Biochemist: The target is the chromophore lyase CpcT/CpeT from Paulinella chromatophora: MSASLSQLVHQLSARFNNQQQAFDNPPLYAHIVVNCRPLVHLLPGSLLIEQSYAMDPLKPYRIRVLRAQTRDEKLIIFSYSLSDEQKYWGSVYEPERMLKIEEKDLQAIEGCNYIVRKKNSNFIGEVEPGCRCLVDRKGVTTYIVSKFELTNKGEMRTLDRGHNPVTHEQLWGSLGGVFEFNRTTDFSKEIPYDWIEEWKK

The starting antibody Fv, with heavy (HC) and light (LC) chains each numbered sequentially, is: VH: QVQLVQSGSELKKPGASVKVSCKASGYTFTSYDMNWVRQAPGQGLEWMGWINPRTGDTTYAQGFTGRFVFSLDTSVSTAYLQISSLKAEDTAVYYCAREWFSGYEDFDYWGQGTLVTVSS VL: DIQLTQSPSFLSASVGDRVTITCRASQGIDYYLAWYQQKPGKAPKLLIYYASILQSGVPSRFSGSGSGTEFTLTISSLQPEDFATYYCQQYNNWPTFGGGTKVEIK

Predicted structure:
């Protein structure tokens, strides 16, 4: 559904900040900034995402390229890693550096795509099933259980957990609840018009 | 850590009313929908509906759109189920259950249940 | 409404047995299915969500599989504490529950 795809990309294209949650609950929630910004020179739906602690915004703990698409009447966000991630840290703040990211720099991360549903005017995304999205953290391999929600009012809620691939025990991630972000900067005007026209076809 | 603690069992006569409480702790009350589930003696589970604690919006399953009212007091992180004009067939255990996100999800935490017995 | 049919409704098994419970949906629900365990006098406990993901604190002998309209819960080696009633629940739309499967000791 092209209208929902366009809406999803518009709502993703922002800087998000959980400042109120972090300041209201200092022992429970780290202060996180999430930047998600269109890669206008790449295939339609491509976004650079950088996740960082607010005190250290130029050293993200996670950098990825996302690509939102419709496949078989479903909304899917494909996940890509970047070759030489550290080279691109902070690019989300510098559009000229973002333009240096090329399609050849992207490697699909098998099992790490998000299946997206639209419910009550909100988008709900979940990492695809099969327990196949593997990440190494602190020397331990885990599979990721990850969910997000985007509201039509610019709110974003997230949950990320890592599980042992053999025992399925949770080894890391949110024990206190979901992270709750507000939209603090809008990047949706950067979405190329030709992406919107391509989705209408 | 997450807890849903319900009020105690109730013995009522037909025609009376009952109000069951569900007090939440260990999480941000307004971030998760609260659901009510009924289980008649010896029977399975039956979803009654939900209430959104951010907006107060309610949805009632078919068959629960009259005598059953969901409400909240966010200042004490408590959800309520009120049943009016009680009938014998309302005899059941009533559970509150937390939904992980807004919308239709699984129920990750449940209250201990409140037995409501309606007898003449 | 999406109707869920569980089978068997009743199962007798010994400690150490492999147990399989099925849940069939009246229409496609992708992977939006959860499994619960309920012991007498207790609230249901979430075991598995998104068809196959184990809830935190649930032993690894429990596993779920399936998609679309056919789903299974498997207990690889039944333990004494696993004697209970098991329910499936879909959340593709308004929640509905299966009728339950009671697992008893042989």

Structural biologist: Every structure and effect on binding here is a computational prediction, not a measurement.

Biochemist: What does the first swap, HC S31R in CDR-H1, do?

Structural biologist: It is predicted to weaken binding, so we keep the starting sequence. The serine hydrogen-bonds to target E180 and, through its backbone, to target R157. Arginine may be too long for that spot, but the variant cannot be placed reliably on the target.

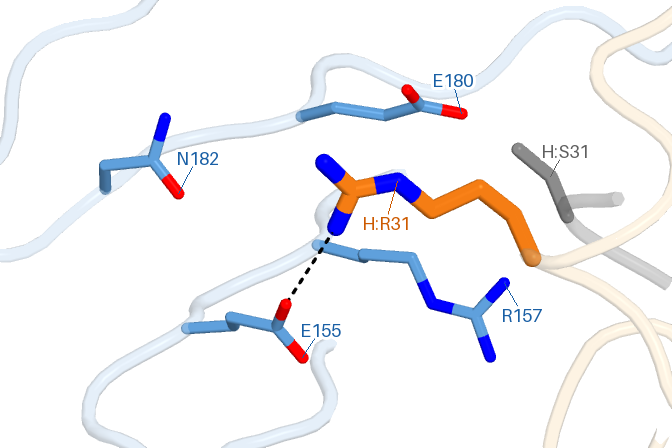
HC S31R near target R157 and E180, with the old side chain gray, the new one orange and target residues blue. The close-ups each come from a single predicted structure, whose polar contacts are dashed; the text follows the consensus of the predictions, so the two can differ.

Biochemist: And LC I53N, in CDR-L2?

Structural biologist: That is expected to enhance affinity greatly, and it becomes the parent sequence. Isoleucine rests against target V145, whereas asparagine only grazes target P129, G130 and C131. LC Y31 also gains contact with target I115, though these small changes hardly explain so large an effect.

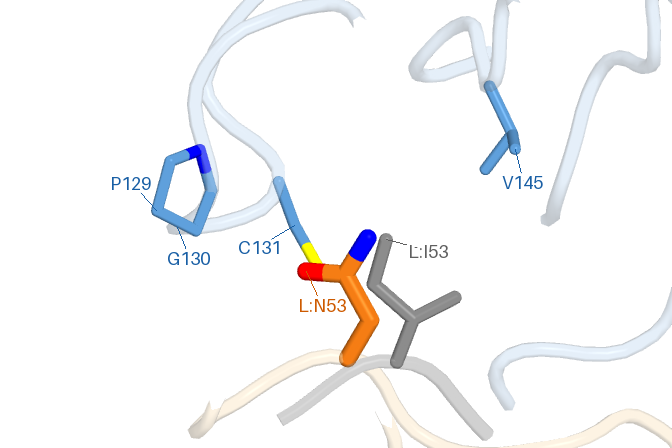
LC I53N beside target P129, G130, C131 and V145.

Biochemist: What about HC W100D + HC F101W + LC N53T?

Structural biologist: This step is predicted to impair binding severely and is dropped. In the parent's CDR-H3, HC W100 lies against target K147 and L159, and HC F101 against target F148 and R157. Losing the ring at HC 100 is a plausible cause, but there is no trustworthy model of the new complex.

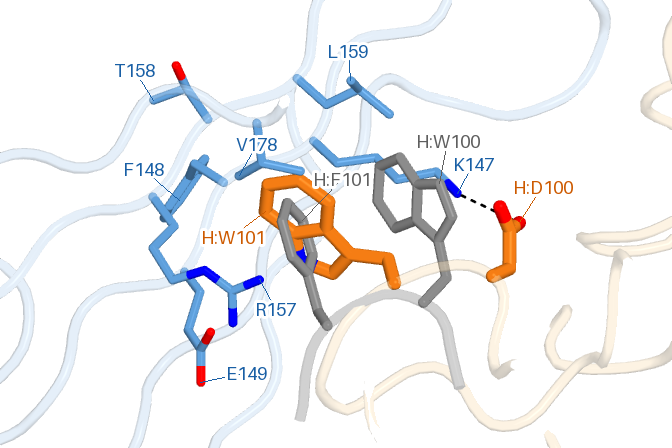
HC W100D + HC F101W with target K147, F148, R157 and L159.

Biochemist: How does HC S31T + LC N53T fare?

Structural biologist: It is expected to reduce affinity slightly, so the parent stays. HC T31 keeps serine's hydrogen bonds and adds contact with target V178, while LC T53 brushes target C131 and V145. The contacts offer no clear reason for the decline.

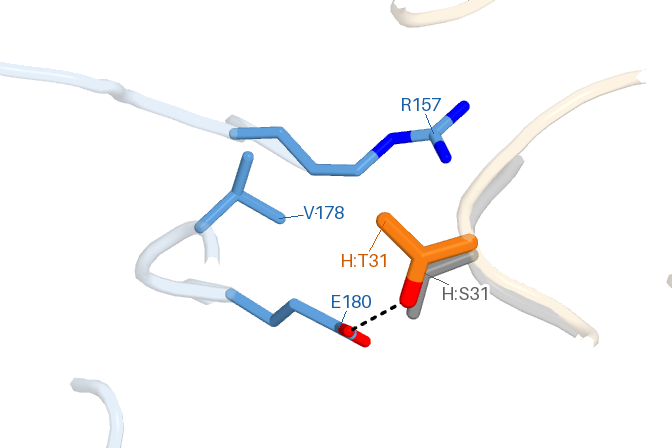
HC S31T with target R157, V178 and E180.

Biochemist: And LC Y50W + LC N53T?

Structural biologist: Predicted binding is about the same, and neither swap is kept. At LC 50, tryptophan moves a hydrogen bond from the backbone of target E126 to that of V127, while LC T53 skims target V145. Hydrogen bonds appear elsewhere, but HC E105 loses its salt bridge to target R117, so gains and losses may cancel.

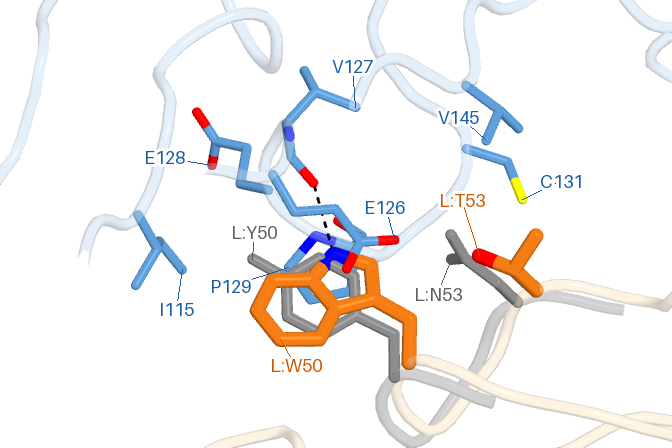
LC Y50W + LC N53T with target I115, E126, V127, P129 and V145.

Biochemist: What happens with HC E99G + HC F101S + LC N53T?

Structural biologist: The trio is predicted to strengthen binding greatly and becomes the parent sequence. HC 99 has no lasting target contact before or after. HC S101 trades phenylalanine's packing for glancing contacts with target I124, E149 and R157, and LC T53 settles against target C131. Glycine might let CDR-H3 sit more comfortably, but no single swap can take the credit.

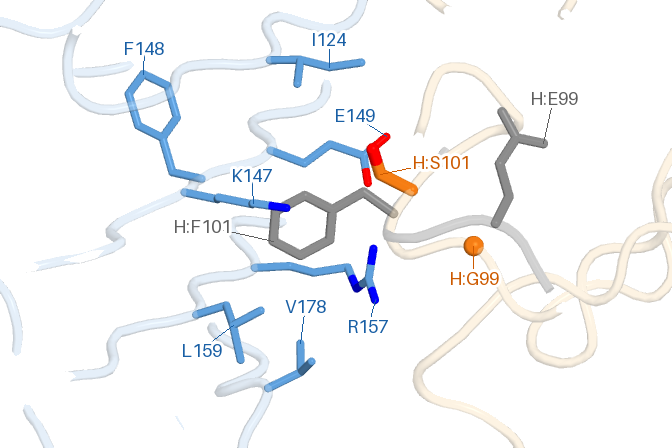
HC E99G + HC F101S with target I124, F148, E149 and R157.

Biochemist: What about HC S31Y + HC S101L + LC Y91Q?

Structural biologist: They are expected to reduce affinity sharply and are discarded. HC Y31 reaches target Q21 and Y29 but gives up the hydrogen bond to target E180. HC L101 meets target I124, and LC 91 keeps its backbone bond to target R117. The lost E180 bond may matter, although this step doesn't isolate it.

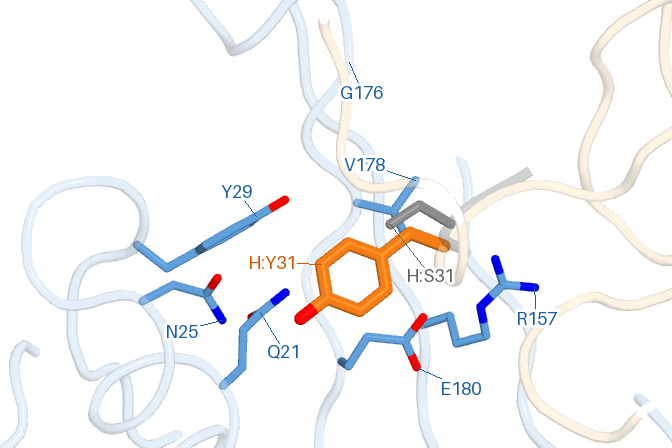
HC S31Y among target Q21, Y29, R157 and E180.

Biochemist: And HC Y32F + HC R98I + HC S102N?

Structural biologist: Binding is predicted to weaken greatly, so the parent stands. HC F32 retains target V178 and adds L175, which HC 98 still only brushes. HC N102 keeps serine's hydrogen bond to target E149 and adds one to N122. These added contacts leave the loss unexplained.

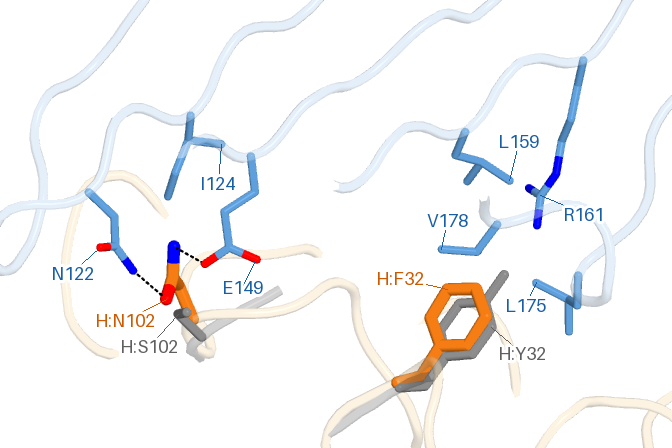
HC Y32F + HC S102N with target N122, E149, L175 and V178.

Biochemist: What comes of HC S102G + HC E105Y + HC D106E + LC T53R?

Structural biologist: This step is predicted to improve binding, and all four swaps carry forward. HC Y105 removes a negative charge near target E126 and lies against target I124 and K147. The longer HC E106 forms a salt bridge to K147, which aspartate scarcely reached, and LC R53 forms one to target E126. HC G102 gives up a hydrogen bond to target E149. Better charge matching is a reasonable inference for the group.

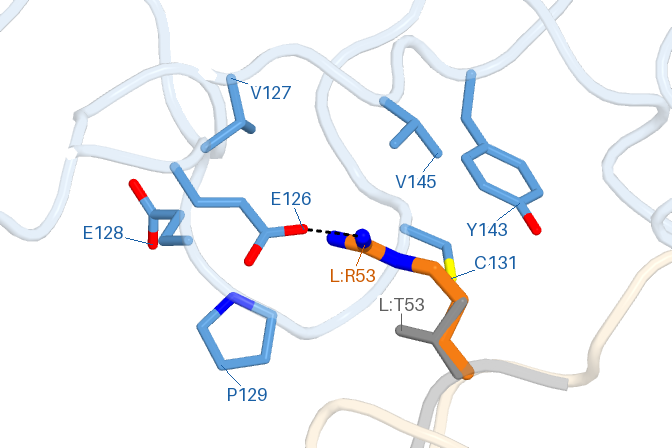
LC T53R with target E126, C131, Y143 and V145.

Biochemist: How about HC S101Y + LC W94H?

Structural biologist: Expected affinity hardly moves, so the parent is retained. Serine's hydrogen bond to target E149 gives way to tyrosine's bonds with target N122 and the K119 backbone, plus packing against I124. HC E106 loses its salt bridge, perhaps offsetting that. Neither residue at LC 94 holds a target contact.

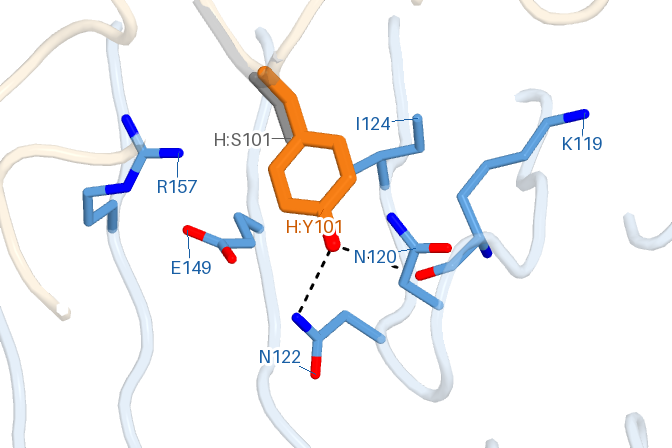
HC S101Y with target K119, N122, I124 and E149.

Biochemist: And HC Y27L + HC Y104E + LC Y31I?

Structural biologist: The combination is predicted to impair binding and is set aside. HC E104 gains a salt bridge to target K119 but loses tyrosine's contact with target I124. HC L27 lets go of target G176, while LC I31 still meets target P129. The bridge between HC R54 and target E149 also disappears, so the new charge pair may not cover the losses.

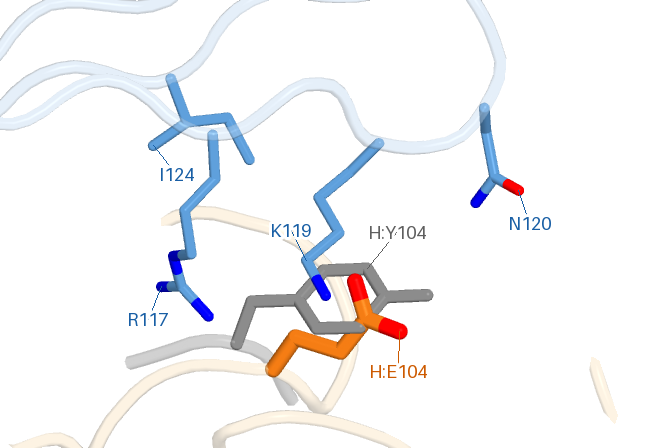
HC Y104E with target R117, K119 and I124.

Biochemist: What does HC Y32N + HC R54W + HC W100Q do?

Structural biologist: It is expected to reduce affinity drastically and is not kept. In the parent, HC Y32 hydrogen-bonds to target R161, HC R54 pairs with target E149, and HC W100 spreads over a patch including target K147, F148, L159 and V178. Replacing all three probably strips away important support, though the new arrangement is too uncertain to describe.

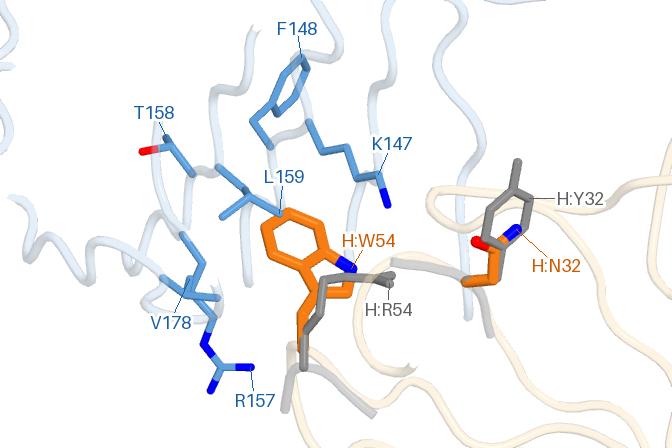
HC Y32N + HC R54W, with the old binder laid onto the new pose, near target K147, R157 and V178.

Biochemist: And HC W100F + HC S101Y + LC Y31W?

Structural biologist: Together they are predicted to strengthen binding slightly, giving a new parent sequence. HC F100 holds much of tryptophan's patch, though not target T158 and L159. HC Y101 again bonds to target N122 and the K119 backbone, and LC W31 extends beyond target P129 to K74 and I115. Rings seem to suit these surfaces, where the long stems of lysine and arginine also offer nonpolar contact.

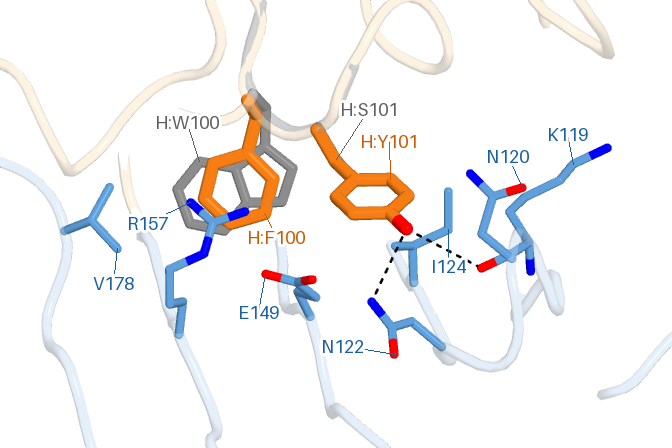
HC W100F + HC S101Y with target K119, N122, I124, R157 and V178.

Biochemist: What about LC Y50N alone?

Structural biologist: That swap is predicted to impair binding slightly, so tyrosine stays. Its ring lies along target E126, E128 and P129, whereas asparagine offers just a hydrogen bond to E126. LC R53 also loses its salt bridge there, suggesting the ring both covers the surface and supports its neighbor.

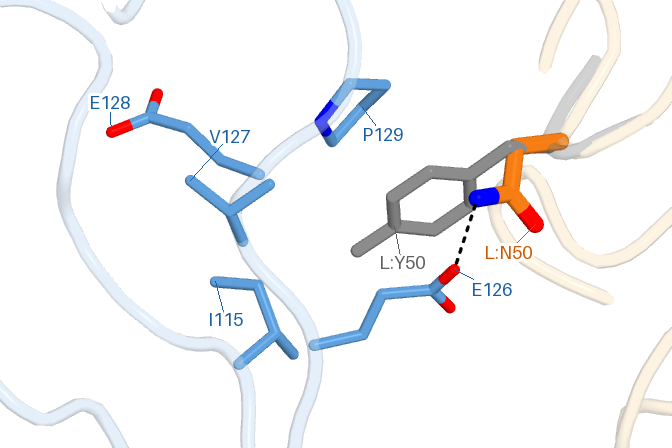
LC Y50N with target E126, V127, E128 and P129.

Biochemist: How does HC R54Y + HC R98D + LC Y32E fare?

Structural biologist: It is predicted to weaken binding severely and is dropped. HC R98 sits near the like-charged target R161, so an acid might seem helpful. But the step also removes the arginine paired with target E149 and the tyrosine bonded to target R117. With no dependable placement for the variant, the cause remains open.

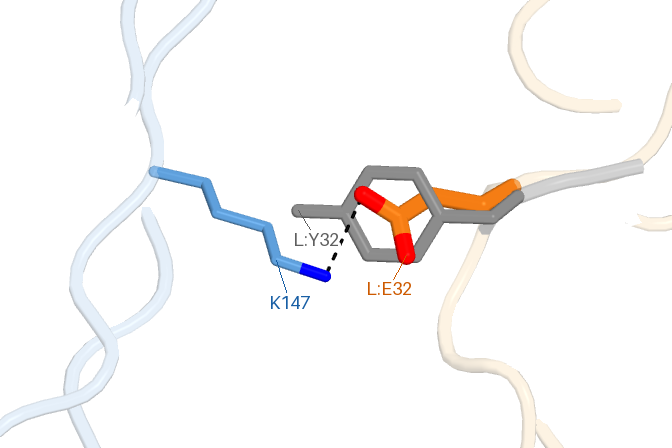
LC Y32E, with the old binder laid onto the new pose, and target K147.

Biochemist: And LC W31Y + LC Q55E + LC W94H?

Structural biologist: Affinity is expected to stay about level, and the parent remains. LC Y31 keeps target P129 but loses K74 and I115, while LC 55 and LC 94 make no steady contact either way. Tryptophan's extra reach therefore looks dispensable.

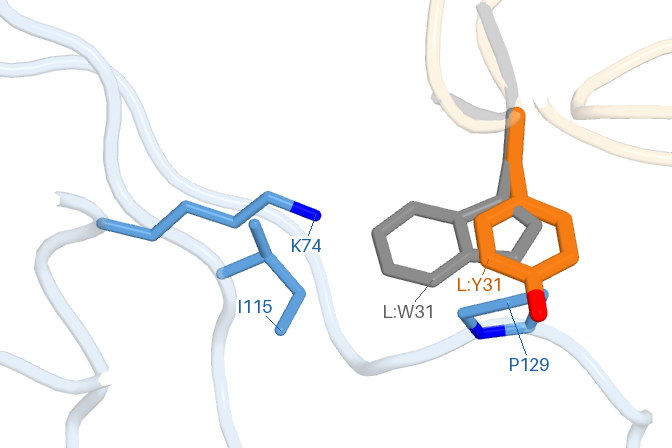
LC W31Y with target K74, I115 and P129.

Biochemist: What does HC Y109S do?

Structural biologist: Predicted binding is essentially unchanged, and the swap is not adopted. Neither side chain at this end of CDR-H3 engages the target consistently, which probably accounts for the tolerance.

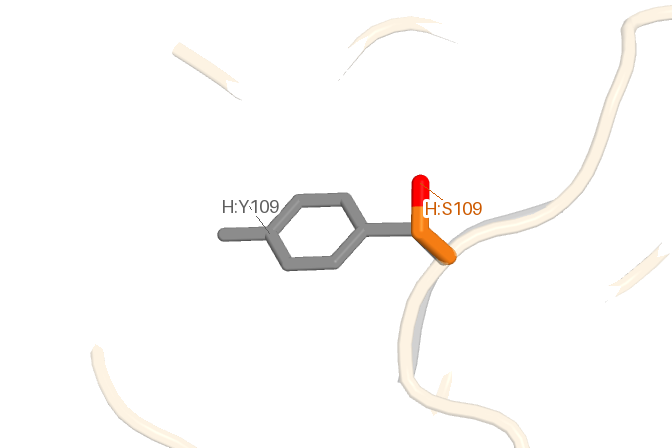
HC Y109S, with no target residue close enough to be drawn.

Biochemist: Which design comes out best overall?

Structural biologist: The one with HC E99G + HC W100F + HC F101Y + HC S102G + HC E105Y + HC D106E + LC Y31W + LC I53R. These swaps are expected to enhance affinity greatly over the start, and the interface is predicted with confidence.

Its sequence is: VH: QVQLVQSGSELKKPGASVKVSCKASGYTFTSYDMNWVRQAPGQGLEWMGWINPRTGDTTYAQGFTGRFVFSLDTSVSTAYLQISSLKAEDTAVYYCARGFYGGYYEFDYWGQGTLVTVSS VL: DIQLTQSPSFLSASVGDRVTITCRASQGIDWYLAWYQQKPGKAPKLLIYYASRLQSGVPSRFSGSGSGTEFTLTISSLQPEDFATYYCQQYNNWPTFGGGTKVEIK

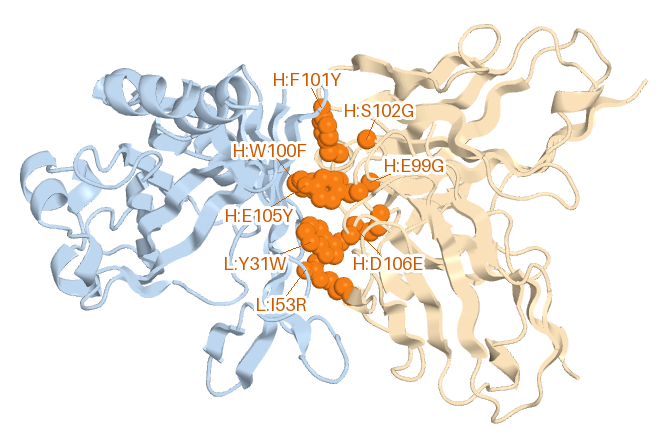
The whole final complex, with the target pale blue, the binder pale orange and side chains that differ from the start as orange spheres.

Biochemist: So what does this target want from a binder?

Structural biologist: The predictions favor aromatic rings across its strands: phenylalanine or tryptophan at HC 100 against target K147, F148 and R157, and tyrosines at HC 104 and 105 around target I124. HC 101 accepts serine or tyrosine. Tyrosine or tryptophan suits LC 31 and LC 50 beside target P129, while LC Y32 holds target R117.

Around those rings, they favor matched charges: HC R54 with target E149, HC E106 with target K147, and LC R53 with target E126. A small hydroxyl side chain suits HC 31, facing target E180. Most of these preferences come from grouped swaps, so individual contributions are uncertain.

They disfavor bulk at HC 31, isoleucine at LC 53, losing the ring at LC 50, and combinations that put a polar, nonaromatic residue at HC 100 or remove HC R54.